Target, a DUF3024 domain-containing protein: MAFNDIELANIEKCMEFFLEKRRPAEHLRDELDLQYRIEDDSVVIFEVRLLTWSNTRVEEPVAKIVYNQITGSWSLLWMDKDSNWHHYDEKMLGSFSDAIKLVEDDLQGYFFG

Starting design, a 63-residue minibinder: MDFKEVEKSLKTKDYSKDELILILSYIQKKLRRNIFSKNPDPEEIKLIIKIIIIIIILYLKKQ

Computed backbone of the complex, before any changes:
């Protein structure tokens, strides 16, 4: 089941504040930018990069925040070198905001290095 | 994936300090994702570390 209007509004507001703090300066965004998309039960955060050595543009997933409708809780995932999603922590999170704070803090370097 | 291409370009192309920082950020993220994966690739890790060292040397020379 997709997010309802109230859930979408909350996610979009949270992502606006996150991106306002985290996006590169405007003059760098042609080479590196940060974006997101909302899927059925999840939000995917990704980088858009210009690889200057090959002059190609790539989208690289950074984080996935998944809502579990059965438990009412959230999971945070990061992507490894083989394009597999891994749980950031085995514990479920109580809110979308809790997940975004972990991505923003990036204490382990999993999301932005 | 094409880390040998990155190494070659660093030896032949004159990157600015800003470009070197962006390349470094990409390469460091690839290093961490390799090390923390279920099946790290030691040969790829060696190449990535070599590239990081090259970038640092090039960055320091731009002063």
């Amino acid at each position: 089941m997709a997010f309802n209007d109230i859930e979408l509004a909350n996610i979009e507001k949270c992502m606006e504040f996150f991106l306002e703090k985290r996006r590169p300066a405007e003059h760098l965004r042609d080479e590196l930018d940060l974006q997101y998309r909302i899927e059925d039960d999840s939000v995917v955060i990704f980088e858009v990069r210009l690889l200057t050595w090959s002059n190609t543009r790539v989208e690289e997933p950074v984080a996935k925040i998944v809502y579990n409708q059965i438990t009412g809780s959230w999971s945070l995932l990061w992507m490894d070198k083989d394009s597999n999603w891994h749980h950031y922590d085995e514990k479920m999170l109580g809110s979308f905001s809790d997940a975004i704070k972990l991505v923003e803090d990036d204490l382990q370097g999993y999301f932005f290095g | 994936m094409d880390f040998k291409e990155v190494e070659k370009s660093l030896k032949t192309k004159d990157y600015s300090k800003d470009e070197l920082i962006l390349i470094l950020s990409y390469i460091q993220k690839k290093l961490r994702r390799n090390i923390f994966s279920k099946n790290p690739d030691p040969e790829e890790i060696k190449l990535i570390i070599k590239i990081i060292i090259i970038i640092i040397i090039l960055y320091l020379k731009k002063q």

The binder's second helix lies across the site, running from target E31 and L32, over the charged strand residues E47, R49 and E60, to a patch formed by target W78 to K81 and the chain-ending loop Q108 to G113. The binder's first helix rests against a loop tryptophan, target W53. All structures here are computed, and outcomes reflect predictions about the interface, not measured affinities. Residues belong to the binder unless assigned to the target, and each mutant is made from and compared with the best design so far.

## Mutant 1

K30M with E44W gives a predicted loss. Methionine cannot keep the salt bridge from K30 to target E60, while tryptophan adds bulk where E44 only grazed target K81. The mutant cannot be docked reliably, so the missing charge pair is only a plausible cause.

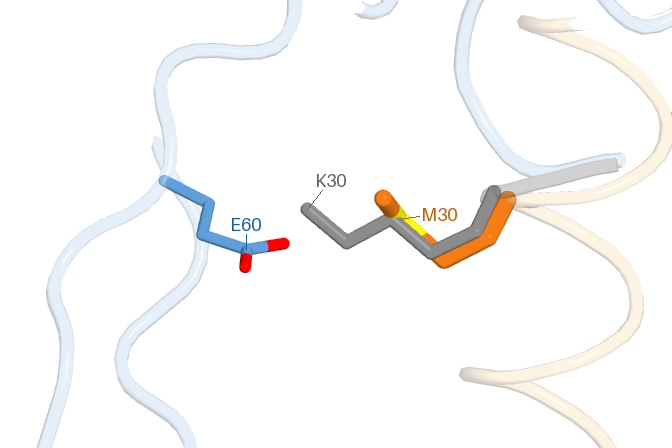
K30M beside target E60, with the old side chain in gray, the new one in orange and the target in blue. These views use one predicted model apiece and draw its polar contacts as dashes; the text counts only contacts that most of the models share.

## Mutant 2

The modelled interface deteriorates with R33N and S37D. R33 had hydrogen-bonded to the backbone of target P61 and M79, which asparagine may be too short to reach. Aspartate at 37 would put an acid near target D80. No dependable complex emerges to check either idea.

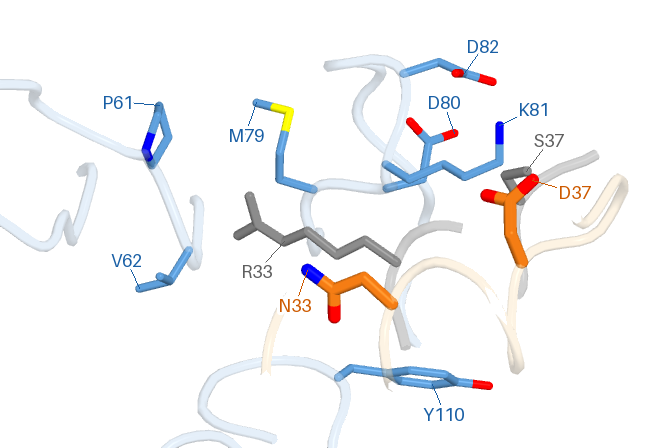
R33N and S37D near target P61, M79, D80 and K81.

## Mutant 3

Combining Y26H and S37W is predicted to be damaging. Y26 had rested against target R49, L51, W53 and E60, a surface histidine would probably cover less fully. Tryptophan may crowd target D80 and K81, although the mutant's placement is uncertain.

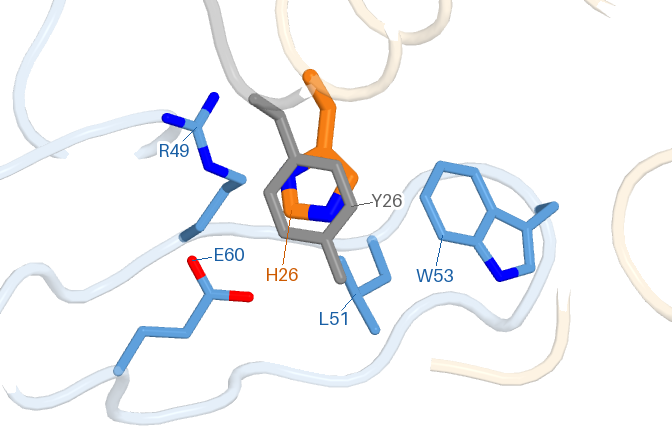
Y26H among target R49, L51, W53 and E60.

## Mutant 4

E5A plus R33Y brings a predicted loss. Alanine trims a side chain that touched target W53, and tyrosine replaces arginine's flexible hydrogen-bond donor with a rigid ring beside target M79 to K81. The new contacts cannot be established.

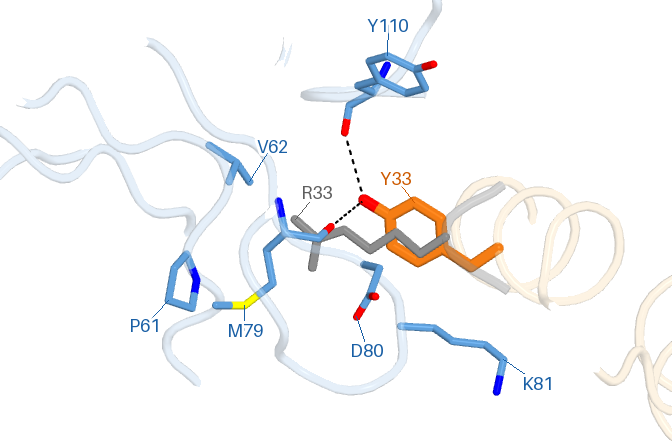
R33Y near target P61, M79, D80 and K81.

## Mutant 5

Y26L with R33H is predicted to be tolerated, without gain, so the starting design stays. Leucine keeps contact with target R49, W53 and E60 but loses target L51 and the tyrosine's hydrogen bond. H33 meets target W78 and bonds to the backbone of target M79 and Y110, perhaps offsetting the lost bonds.

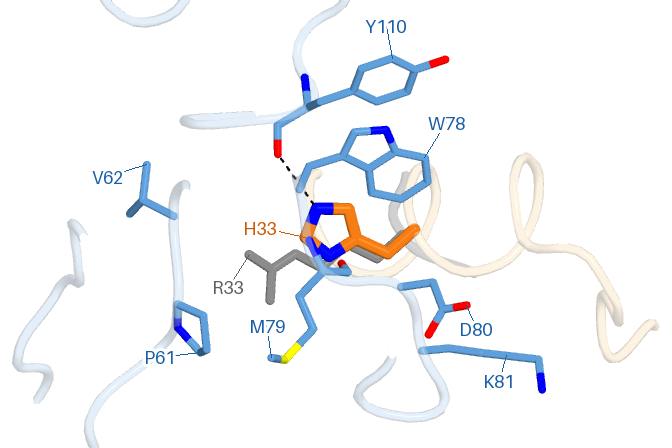
R33H near target P61, W78, M79 and Y110.

## Mutant 6

With R32G and F36H, the modelled interface improves greatly. Glycine gives up arginine's hydrogen bonds to the backbone of target Q108 and G109. H36 preserves the ring packing against target W78 and Y110 and takes over the bond to target Q108. Removing arginine may make room for histidine to do both jobs, though neither mutation is tested alone. Both are carried forward.

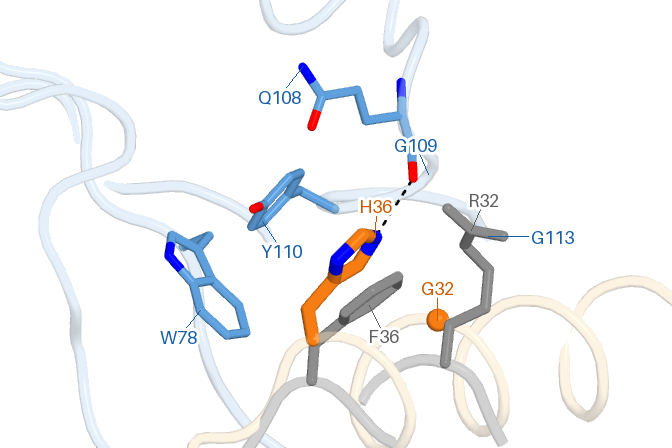
F36H and R32G beside target W78, Q108, G109 and Y110.

## Mutant 7

K29R and N34T produce a large predicted loss. In the best design so far, K29 forms salt bridges to both target E47 and E60. Arginine keeps only the former and bonds to the backbone of target F111. T34 still touches target K81, but N39 loses its backbone bond to that residue. Lysine may fit better between the two acids.

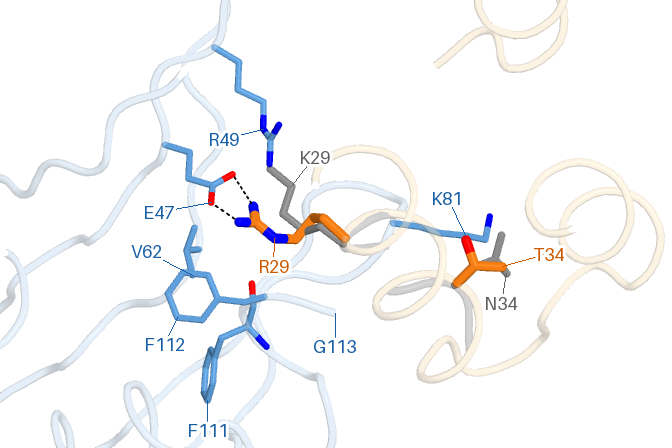
K29R and N34T with target E47, R49, K81 and F111.

## Mutant 8

The pair S37Y and D41W is predicted to be severely damaging. S37 had bonded to the backbone of target K81, a residue D41 only brushed. Large aromatic groups may not fit around this loop, but no reliable arrangement is available to show a clash.

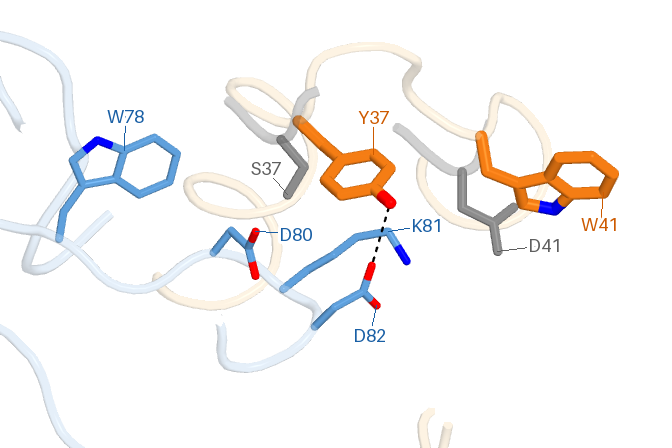
S37Y and D41W near target W78, D80, K81 and D82.

## Mutant 9

The modelled interface deteriorates sharply with R33D and N39K, leaving the binder's position unresolved. Aspartate cannot donate arginine's hydrogen bond to the backbone of target P61 and may repel target D80. N39 had engaged target K81 through its own backbone, so the effect of its side chain is harder to judge.

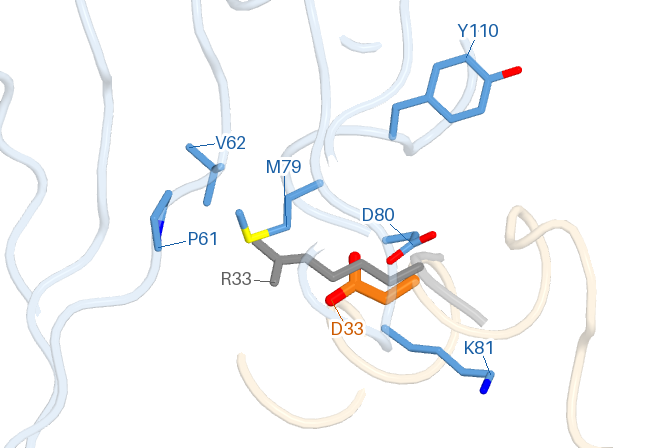
R33D near target P61, M79, D80 and K81.

## Mutant 10

L22I with Q28R yields a predicted gain. Isoleucine stays against target E31 while trading target L32 for target L28. R28, like the glutamine, touches target G113 and bonds to its backbone, and Y26 regains packing with target E60. These modest shifts do not fully explain the gain, though a positive charge may suit the carboxyl end of the modelled target chain. Both mutations are kept.

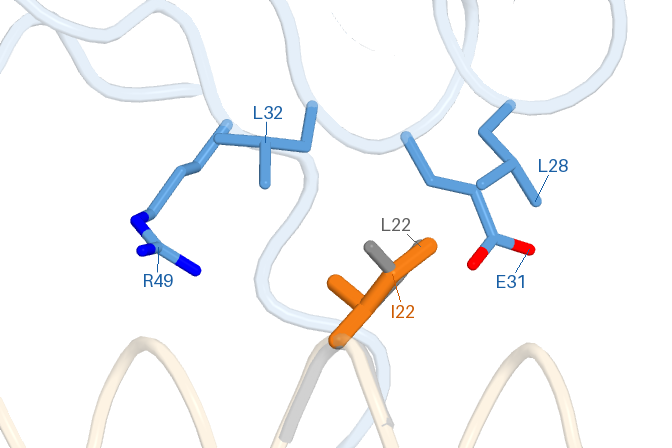
L22I beside target L28, E31, L32 and R49.

## Mutant 11

Introducing G32Q and H36L is predicted to be damaging. Leucine still lies against target W78 and Y110, but the hydrogen bond to the backbone of target Q108 passes back to position 32. This resembles the starting arrangement and suggests that the bond is better supplied from position 36.

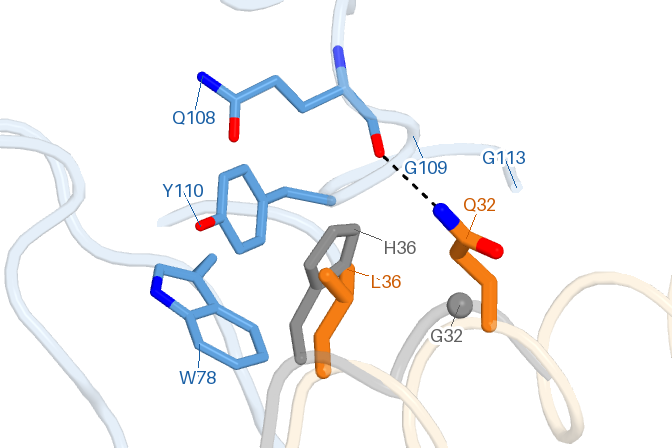
H36L and G32Q beside target W78, Q108, G109 and Y110.

## Mutant 12

A predicted loss follows K13H and D18Y. D18 had hydrogen-bonded to target H27 and touched target L28, whereas K13 scarcely reached target T52. Neither replacement holds a consistent contact, and the lost aspartate interactions seem the likelier cause.

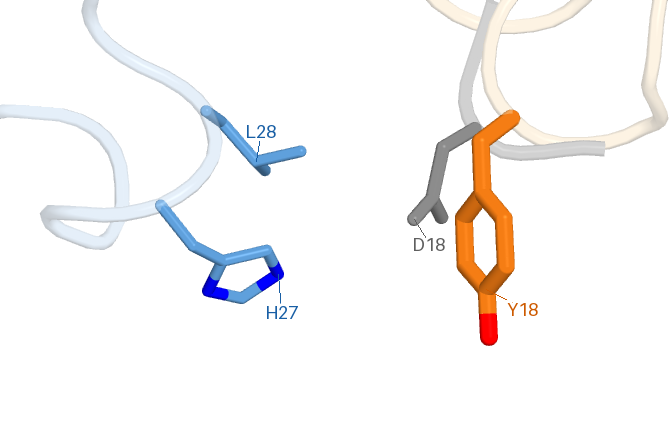
D18Y near target H27 and L28.

## Mutant 13

With D2M and R33P, the modelled interface deteriorates markedly. Methionine exchanges a hydrogen bond to target W53 for packing. P33 gains a backbone bond to target K81 but loses the contacts with target P61 and M79, and S37 lets go of target K81. Proline may also distort the helix.

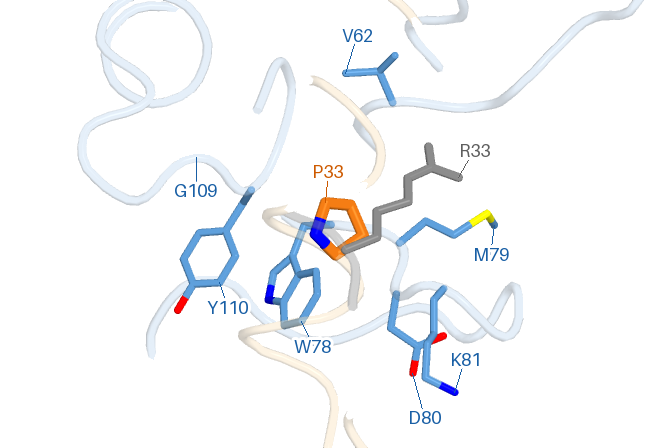
R33P near target M79, D80 and K81.

## Mutant 14

E5Q with S25E gives a large predicted loss. Q5 maintains contact with target W53. E25 turns serine's hydrogen bond to target R49 into a salt bridge, but also approaches the acidic target E47. Repulsion and added bulk may outweigh the new charge pair.

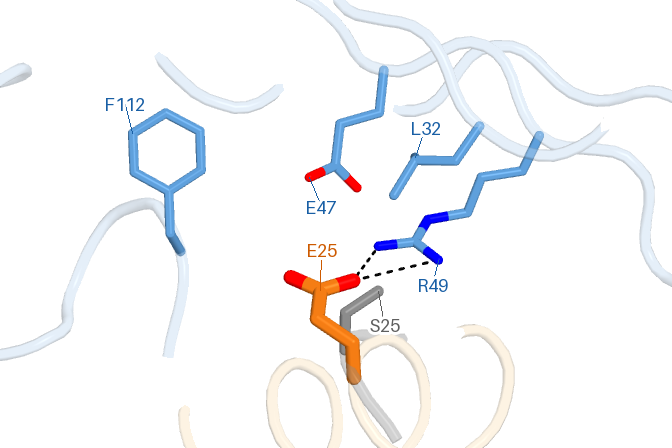
S25E among target L32, E47, R49 and F112.

## Mutant 15

D2A and S9G leave the modelled interface essentially unchanged in quality and are not adopted. D2 had bonded to target W53 and S9 had leaned against it. Their replacements hardly reach it, and E5 also loses touch, suggesting that these contacts are dispensable.

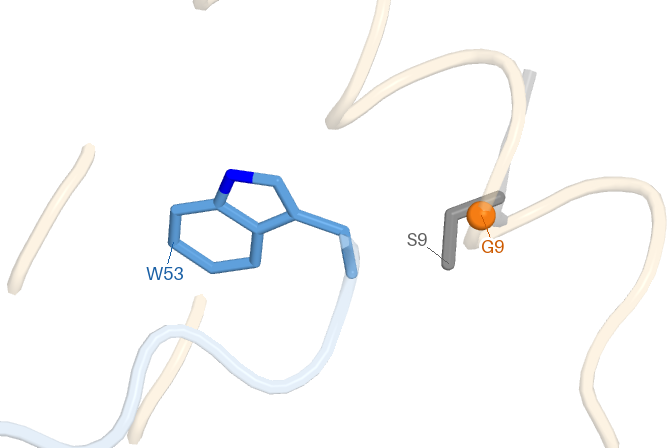
S9G beside target W53.

## Mutant 16

I22T plus R33H is predicted to be highly damaging. Threonine bonds to target E31 but loses the nonpolar contact with target L28. H33 bonds to the backbone of target M79 instead of P61, without the contacts to target W78 and Y110 seen in mutant 5. Since histidine was tolerated there, either threonine or the changed surroundings could be responsible.

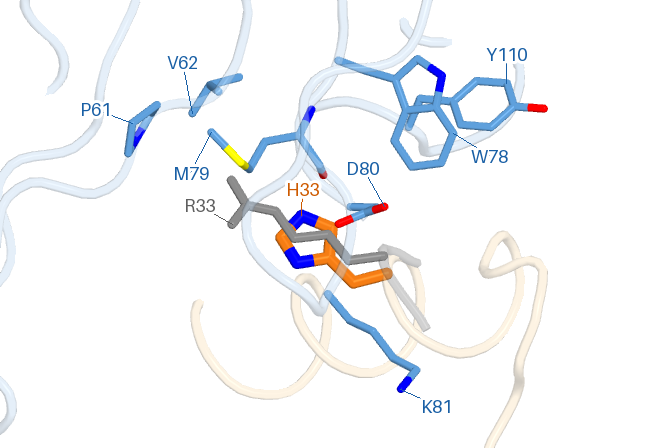
R33H near target P61, M79, K81 and Y110.

## Mutant 17

A large predicted loss accompanies E19W and R28E. Tryptophan removes an acid from beside target E31, but glutamate introduces one where R28 had bonded to the terminal target G113. Repulsion there is conceivable, although the model settles on no trustworthy complex.

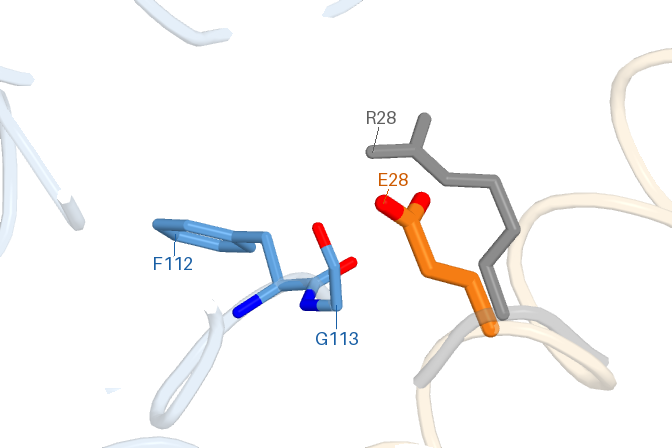
R28E laid onto the earlier design's pose, beside target F112 and G113.

## Mutant 18

The modelled interface deteriorates greatly with E19M and R28D. Methionine rests against target E31, removing a like-charge pairing. D28, however, loses the bond to target G113 and only skims target F112 and G113, while D18 releases target H27. Together with mutant 17, this suggests that acids suit position 28 poorly.

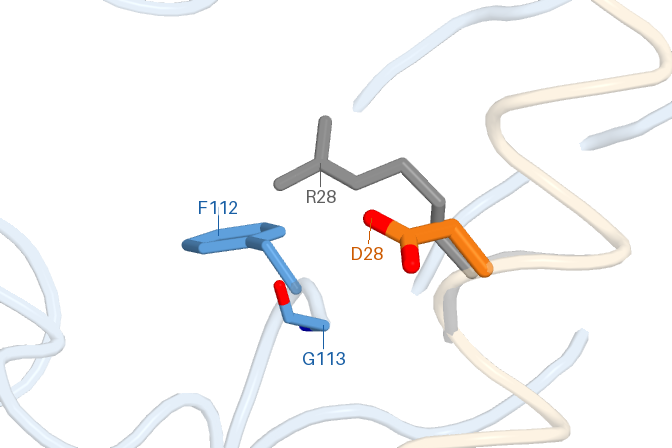
R28D beside target F112 and G113.

## Mutant 19

V6K with R28M is predicted to be strongly damaging. M28 touches target G113 without hydrogen-bonding to it. K6 loses valine's contact with target W53, and E5, S9 and I23 all disengage from that ring too. Lysine may disrupt the packing around the tryptophan, but its effect cannot be separated from that of R28M.

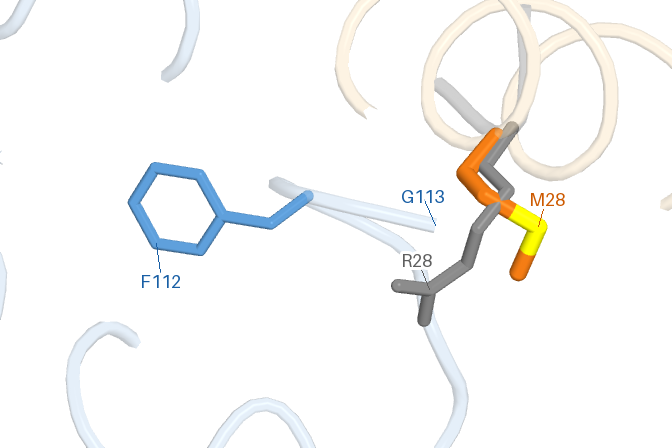
R28M beside target F112 and G113.

## The resulting design

The best design overall is mutant 10, which carries L22I, Q28R, R32G and F36H and shows a large predicted gain over the start, with a confidently modelled interface.

Final sequence: MDFKEVEKSLKTKDYSKDELIIILSYIRKKLGRNIHSKNPDPEEIKLIIKIIIIIIILYLKKQ

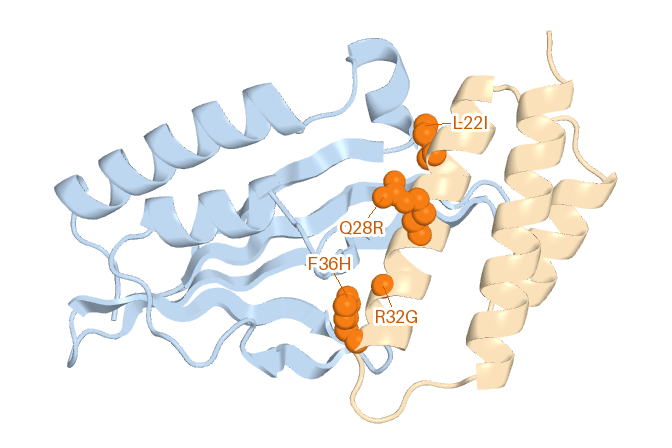
The final complex, with the target in pale blue, the binder in pale orange and side chains that differ from the start as orange spheres.

## What the target favors

The predictions favor an interface carried by the binder's second helix, although paired mutations make each single-position preference an inference. The clearest gain comes from glycine at 32 together with histidine at 36, whose polar ring lies against target W78 and Y110 while bonding to the backbone of target Q108. Long, positive hydrogen-bond donors suit the exposed target backbone, with R28 reaching target G113 and R33 reaching target P61. K29 bridges target E47 and E60, and K30 also pairs with the latter.

Elsewhere, the models favor isoleucine at 22 against target L28, aspartate at 18 beside target H27, and small polar residues at 25 and 37. V6, I23 and Y26 provide hydrophobic cover for target W53, whereas positions 2 and 9 appear permissive. The hydrogen bond from Y26 to target E60 seems unnecessary, since it is absent from the best design and returns in several poorer mutants.

The predictions argue against acids at 25, 28 or 33, proline at 33, bulky aromatics at 37 and lysine at 6. Even the conservative exchange of lysine for arginine at 29 warrants caution.